Researcher: How does a small helical binder grip a patch where greasy side chains lie among serines and charged groups? It has to cover hydrocarbon without leaving polar atoms short of partners. The target is a STAS domain-containing protein.

Target sequence: MRIDLTQTDVHLVARLSGRMTFADHGLFRKMLDGIRSDGVKSCVFDLAGLDAIDSSGLGMLMLAIEDARKGGWSLTVANAVGPVRQLLQLSRLDQMLKVA

Starting minibinder: SLEEIFERVRRRFGMSDEEMRVLKREARREIREARRRILKGMSEEELGIFFEIVVYYIAGRLMQ

Folding the sequences together gives this model.
């Protein structure tokens, strides 16, 4: 997986591309730590470039939901398509997230 | 099965016996609470996917 970050003031867009699997756990955790330390108030995870996600990747999204709640910043998941969108719906994570 | 999920997650995170004991306790608690509030009407396939996601989430939280 590749993450491209764009921050304007307190708003962050994280563009996730490729395949989100267990191998990406360290990269994803580093991103979450950066959100907390950088004064981010809102974050969009843009999944338009994400081709695949597995249960470990969905678990990482749950970690992000918890971090957002504890840190008082908003999290939106945007542009999920195909199998990734279907998995968000099947797992009910779309009910726990602001989805656009 | 839930035991197969635990074993896969143990191997991927490299968890000790003590870390696994905490994981199993916390995951069983979360799964039990979710069954009461959220999971009514889920198919067996949907439940299996949800349980695996929860186990990975808790393991990720514990292993930082």
């Amino acid at each position: 997986m590749r993450i491209d970050l764009t921050q304007t003031d307190v708003h962050l867009v994280a563009r996730l591309s490729g395949r989100m699997t267990f191998a990406d756990h360290g990269l994803f955790r580093k991103m979450l730590d950066g959100i907390r330390s950088d004064g981010v108030k809102s974050c969009v995870f843009d999944l338009a470039g994400l081709d695949a996600i597995d249960s470990s990747g969905l678990g990482m999204l749950m970690l992000a939901i918890e971090d957002a709640r504890k840190g008082g910043w908003s999290l939106t998941v945007a542009n999920a398509v195909g199998p990734v969108r279907q998995l968000l719906q099947l797992s009910r994570l779309d009910q726990m997230l602001k989805v656009a | 099965s839930l035991e197969e999920i635990f074993e896969r997650v143990r191997r991927r995170f490299g968890m000790s016996d003590e870390e696994m004991r905490v994981l199993k306790r916390e995951a069983r608690r979360e799964i039990r609470e979710a069954r009461r509030r959220i999971l009514k009407g889920m198919s067996e396939e949907e439940l299996g996917i949800f349980f695996e996601i929860v186990v990975y989430y808790i393991a990720g939280r514990l292993m930082q």

Modeller: The binder's third helix lies across the target's Leu58, Met62 and Leu90, with salt bridges to Glu66 and Arg92, while its first helix meets target Phe22. All structures and effects of sequence changes here are inferred from computation, not measured.

Researcher: Each trial builds on the best design so far, the parent sequence. Binder Phe13 touches target Phe22 and His25; binder Tyr57 covers target Gly59, Met62 and Leu63 and hydrogen-bonds to Glu66. If built, would a variant with F13V and Y57R beat the start?

Modeller: Probably not; it is predicted to fall far short. No reliable binding pose emerges. Losing aromatic packing may be responsible, but the two replacements cannot be judged separately.

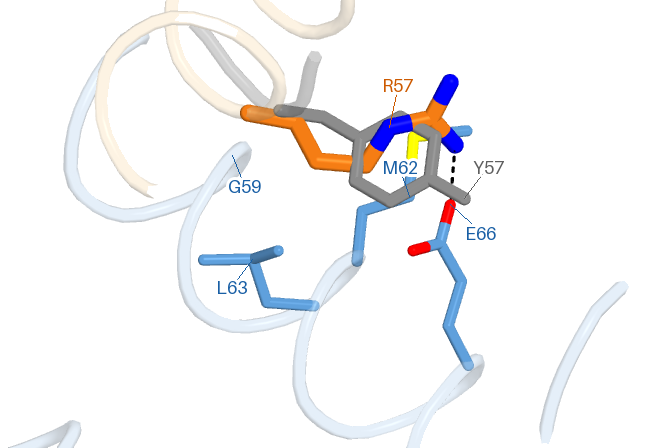
Y57R beside target Gly59, Met62, Leu63 and Glu66, with the old side chain gray, the new one orange and target residues blue. In every panel, a dashed line is a polar contact in that particular model; the text follows the consensus of the predictions, so the two can differ.

Researcher: In the binder's third helix, Glu52 rests against target Ser55, and Tyr56 against target Ser55 and Ser56. Does E52L with Y56H hurt or help?

Modeller: It hurts predicted binding badly, leaving the binder's placement uncertain. Removing a carboxylate or shrinking the ring could each spoil the fit over the serines.

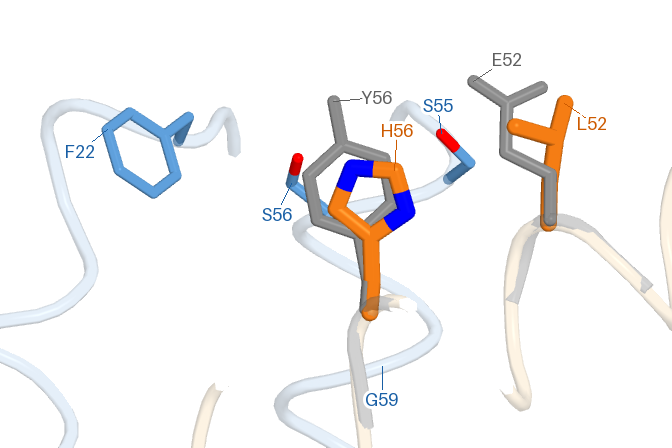
Y56H and E52L with target Phe22, Ser55, Ser56 and Gly59.

Researcher: Further along that helix, Arg61 forms a salt bridge with target Glu66. Which way does R61Q move binding?

Modeller: Sharply downward in the prediction, with no dependable pose. Glutamine is polar but neutral, so the positive charge may matter.

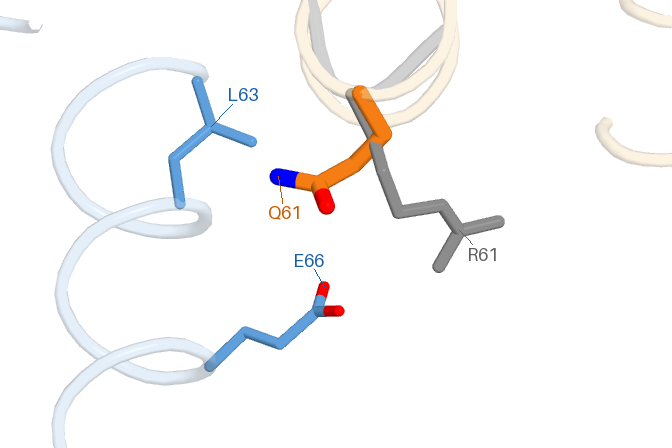
R61Q overlaid on the earlier pose, near target Leu63 and Glu66.

Researcher: Binder Glu46 touches target Leu90 and pairs with Arg92. Would E46Q be preferred when combined with Y57P, which replaces the tyrosine over target Met62?

Modeller: No, the parent sequence is predicted to bind far better. The variant has no clear docking position. Proline could disrupt the third helix, though this pair doesn't isolate its effect.

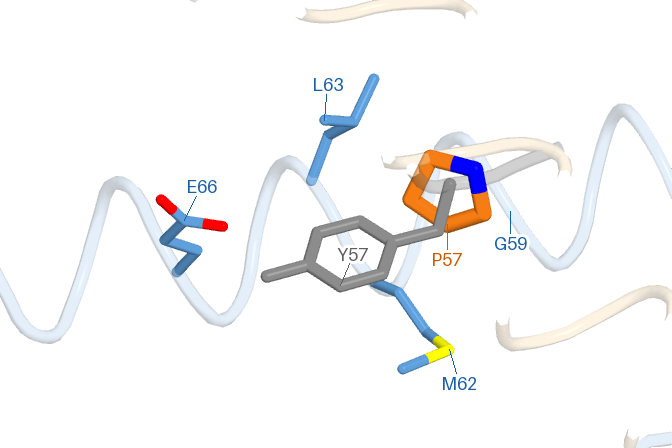
Y57P overlaid on the earlier pose, with target Gly59, Met62, Leu63 and Glu66.

Researcher: Binder Phe50, also in the third helix, grazes target Ser91, while binder Glu52 meets target Ser55. Do F50H and E52Y leave affinity intact?

Modeller: No, predicted affinity drops steeply, and the complex is poorly defined. Histidine might weaken the binder's own packing, or tyrosine might crowd the serine.

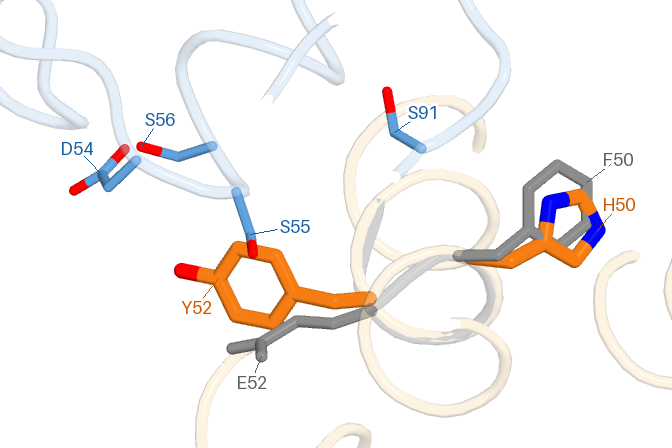
F50H and E52Y overlaid on the earlier pose, with target Asp54, Ser55, Ser56 and Ser91.

Researcher: Does E52L alone, at that contact with target Ser55, make a stronger binder?

Modeller: No, it is predicted to be much weaker, without a trustworthy pose. This replacement is therefore damaging even without Y56H. Leucine offers the serine hydroxyl no polar partner, which may be why.

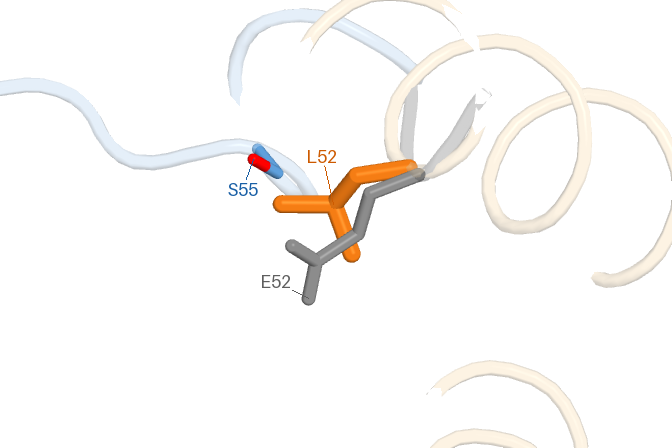
E52L overlaid on the earlier pose, beside target Ser55.

Researcher: E46D shortens the binder side chain that reaches target Leu90 and Arg92. If made, would it outdo the parent sequence?

Modeller: Probably not; its computed binding falls far behind, and its placement is unresolved. The charge is unchanged, which suggests that reach matters here.

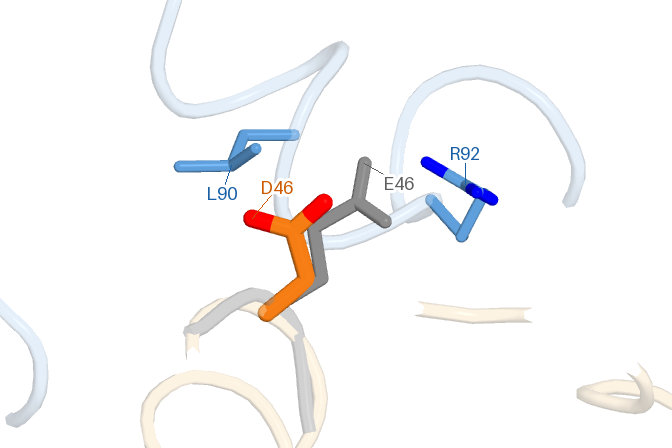
E46D overlaid on the earlier pose, with target Leu90 and Arg92.

Researcher: Met63, ending the binder's third helix, only brushes target Arg29. Does M63D help or hurt?

Modeller: It hurts predicted binding greatly, and no convincing pose remains. So faint a contact doesn't explain that. A negative charge at the helix's C-terminal end may destabilize it.

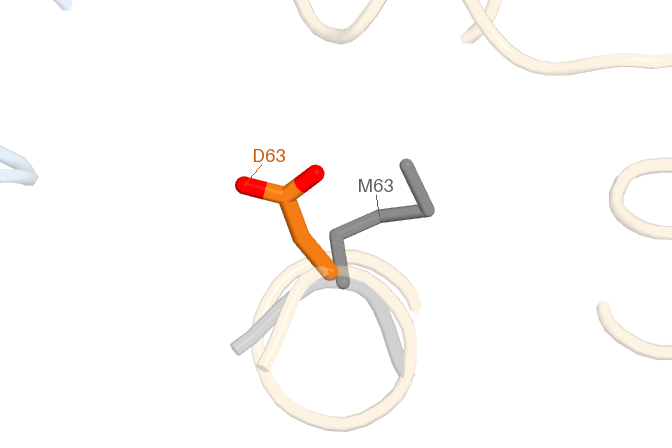
M63D overlaid on the earlier pose, with no target residue close enough to draw.

Researcher: Y56W enlarges the binder ring lying over target Ser55 and Ser56. In which direction does binding change?

Modeller: Upward: predicted binding improves, and this becomes the parent sequence. Trp56 keeps both serine contacts and also reaches target Phe22. The broader indole probably buries more nonpolar surface.

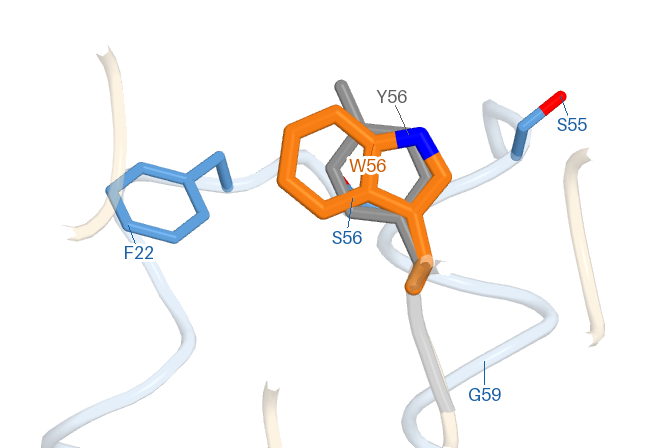
Y56W with target Phe22, Ser55, Ser56 and Gly59.

Researcher: Would E52D, shortening the binder's acid against target Ser55, be preferred over this new parent sequence?

Modeller: No, the parent sequence is expected to bind better. Asp52 still touches the serine and even gains a hydrogen bond to it, so the contacts don't explain the decline. Glutamate's extra length may allow a more comfortable geometry.

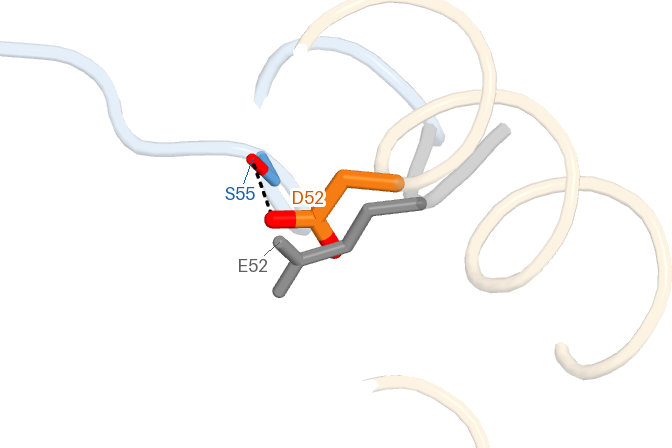
E52D beside target Ser55.

Researcher: Y57A removes the binder ring spanning target Gly59, Met62, Leu63 and Glu66. Is affinity preserved?

Modeller: No, modelled affinity plunges, with no settled pose. Glycine leaves room on a helix surface for a large ring, and alanine probably cannot fill it.

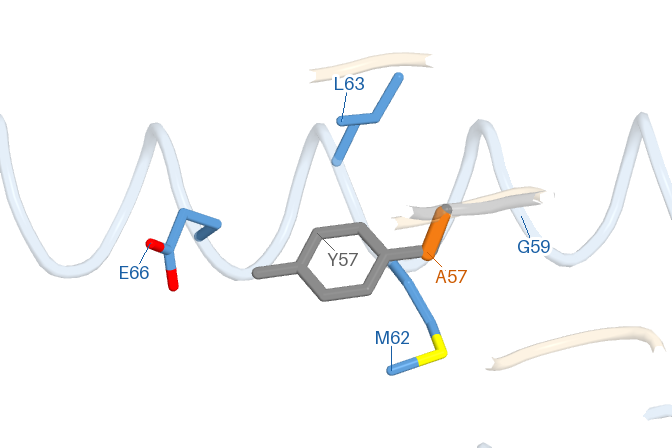
Y57A overlaid on the earlier pose, with target Gly59, Met62, Leu63 and Glu66.

Researcher: In the current parent sequence, binder Arg61 only skims target Leu63 and Glu66. Is the R61M variant a stronger binder?

Modeller: No, it is predicted to be far weaker and cannot be placed reliably. Both neutral replacements fare badly, so attraction to target Glu66 may count even without a close salt bridge.

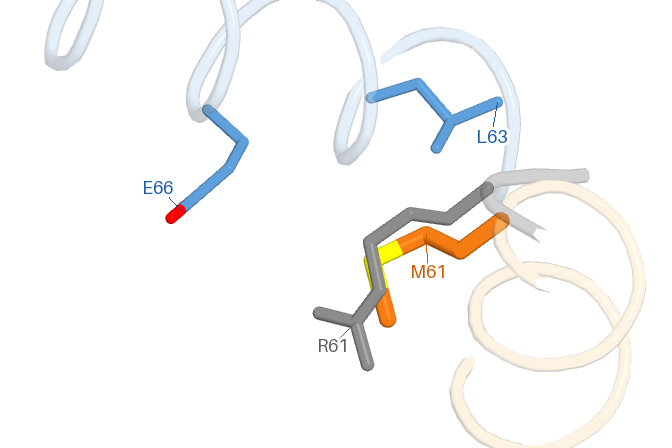
R61M near target Leu63 and Glu66.

Researcher: Ile5 and Glu30, in the binder's first and second helices, have no lasting contact with the target. Would a design built with I5Y and E30K beat the parent sequence?

Modeller: Most likely, yes: predicted binding improves, and both carry forward. Neither new residue consistently touches the target, though binder Glu52 gains a hydrogen bond to target Ser55. The effect seems indirect and cannot be assigned to either replacement.

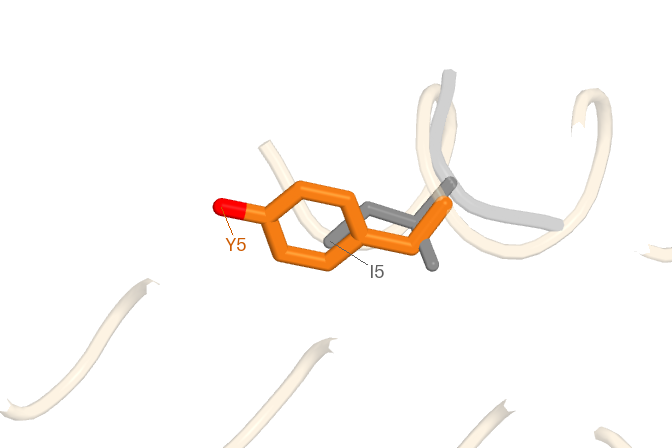
I5Y, with no target residue near enough to show.

Researcher: Binder Ile38, in the second helix, lacks a stable target contact, and Met42, in the following loop, leans on target Arg92. Do I38L and M42L hurt or help?

Modeller: They hurt predicted binding severely. Leu42 still meets that arginine and Leu38 remains unengaged, so the contacts offer no explanation. Side-chain shape may matter around this turn.

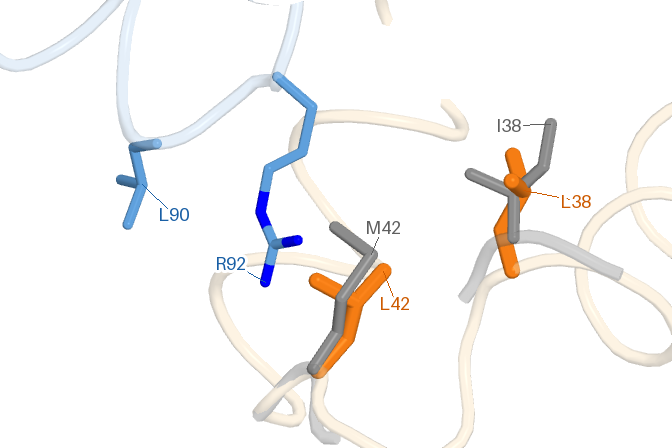
M42L and I38L with target Leu90 and Arg92.

Researcher: Ala34, in the binder's second helix, has no persistent target contact; binder Glu46 meets target Leu90 and Arg92. Where does binding go with A34L and E46Q?

Modeller: Upward in the prediction, and both join the parent sequence. Leu34 lightly touches target Met62. Gln46 gives up the salt bridge but stays against target Leu90 and hydrogen-bonds to its backbone. The backbones of binder Ile38 and Lys40 now hydrogen-bond to target Arg92, and Ile38 also meets target Met96. Glutamine keeps glutamate's reach and adds a donor, which may help, but neither replacement earns the credit alone.

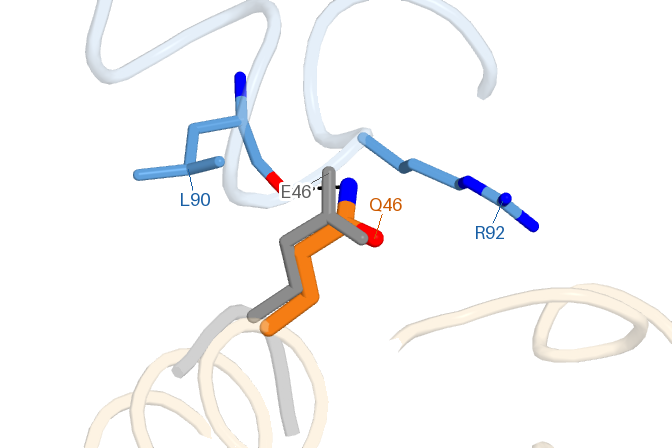
E46Q with target Leu90 and Arg92.

Researcher: Leu39, in the binder's loop, just grazes target Arg92. Would L39G be preferred over the parent sequence?

Modeller: Yes, it is predicted to bind better and is kept. Gly39 makes similarly faint contact. Binder Leu34 gains packing against target Met96, while binder Phe50 and Ile53 lose theirs against target Leu93. Glycine may ease the turn, letting the helices settle differently.

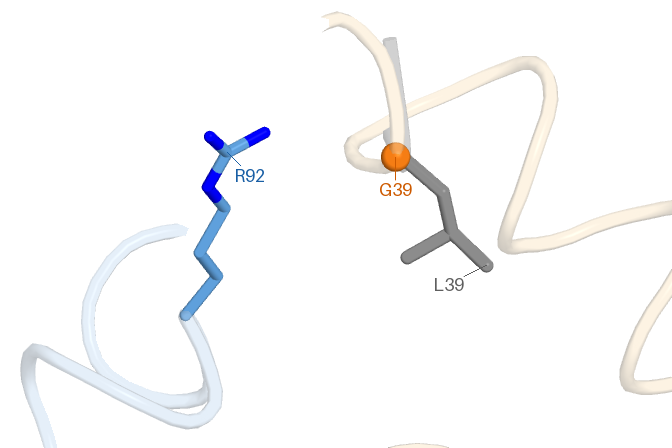
L39G beside target Arg92.

Researcher: Which design is best overall?

Modeller: The one carrying I5Y, E30K, A34L, L39G, E46Q and Y56W. It is predicted to bind far better than the start, with a confidently modelled interface.

Final sequence: SLEEYFERVRRRFGMSDEEMRVLKREARRKIRELRRRIGKGMSEEQLGIFFEIVVWYIAGRLMQ

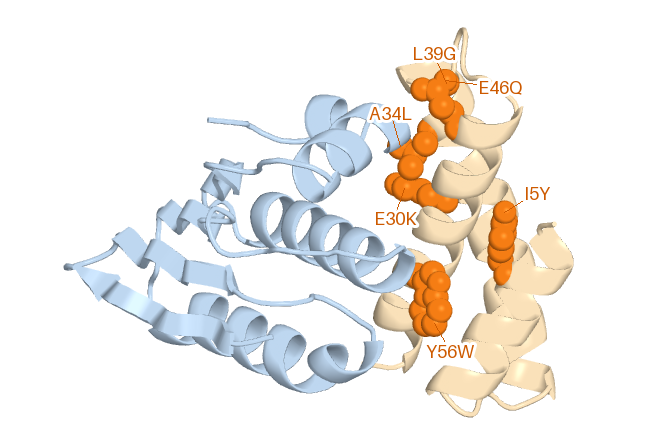
The final complex, with the target pale blue, the binder pale orange and side chains differing from the start as orange spheres.

Researcher: What does this target want from a binder?

Modeller: The predictions favor a hydrophobic helix face with large aromatics: Trp56 against target Phe22 and the serines, and Tyr57 over target Gly59 and Met62. Binder Phe13, Ile49 and Ile53 add packing, though none is varied alone.

Around that core, they favor glutamate at binder position 52 for target Ser55, arginine at 61 despite its fading direct contact, and a long polar side chain at 46, with glutamine doing well alongside Leu34. Glycine at 39 suits the loop whose backbone holds target Arg92.

They argue against stripping the ring from binder position 57, shortening 46 or 52, putting leucine at 52, neutralizing 61, placing aspartate at 63, or changing both Ile38 and Met42 to leucine.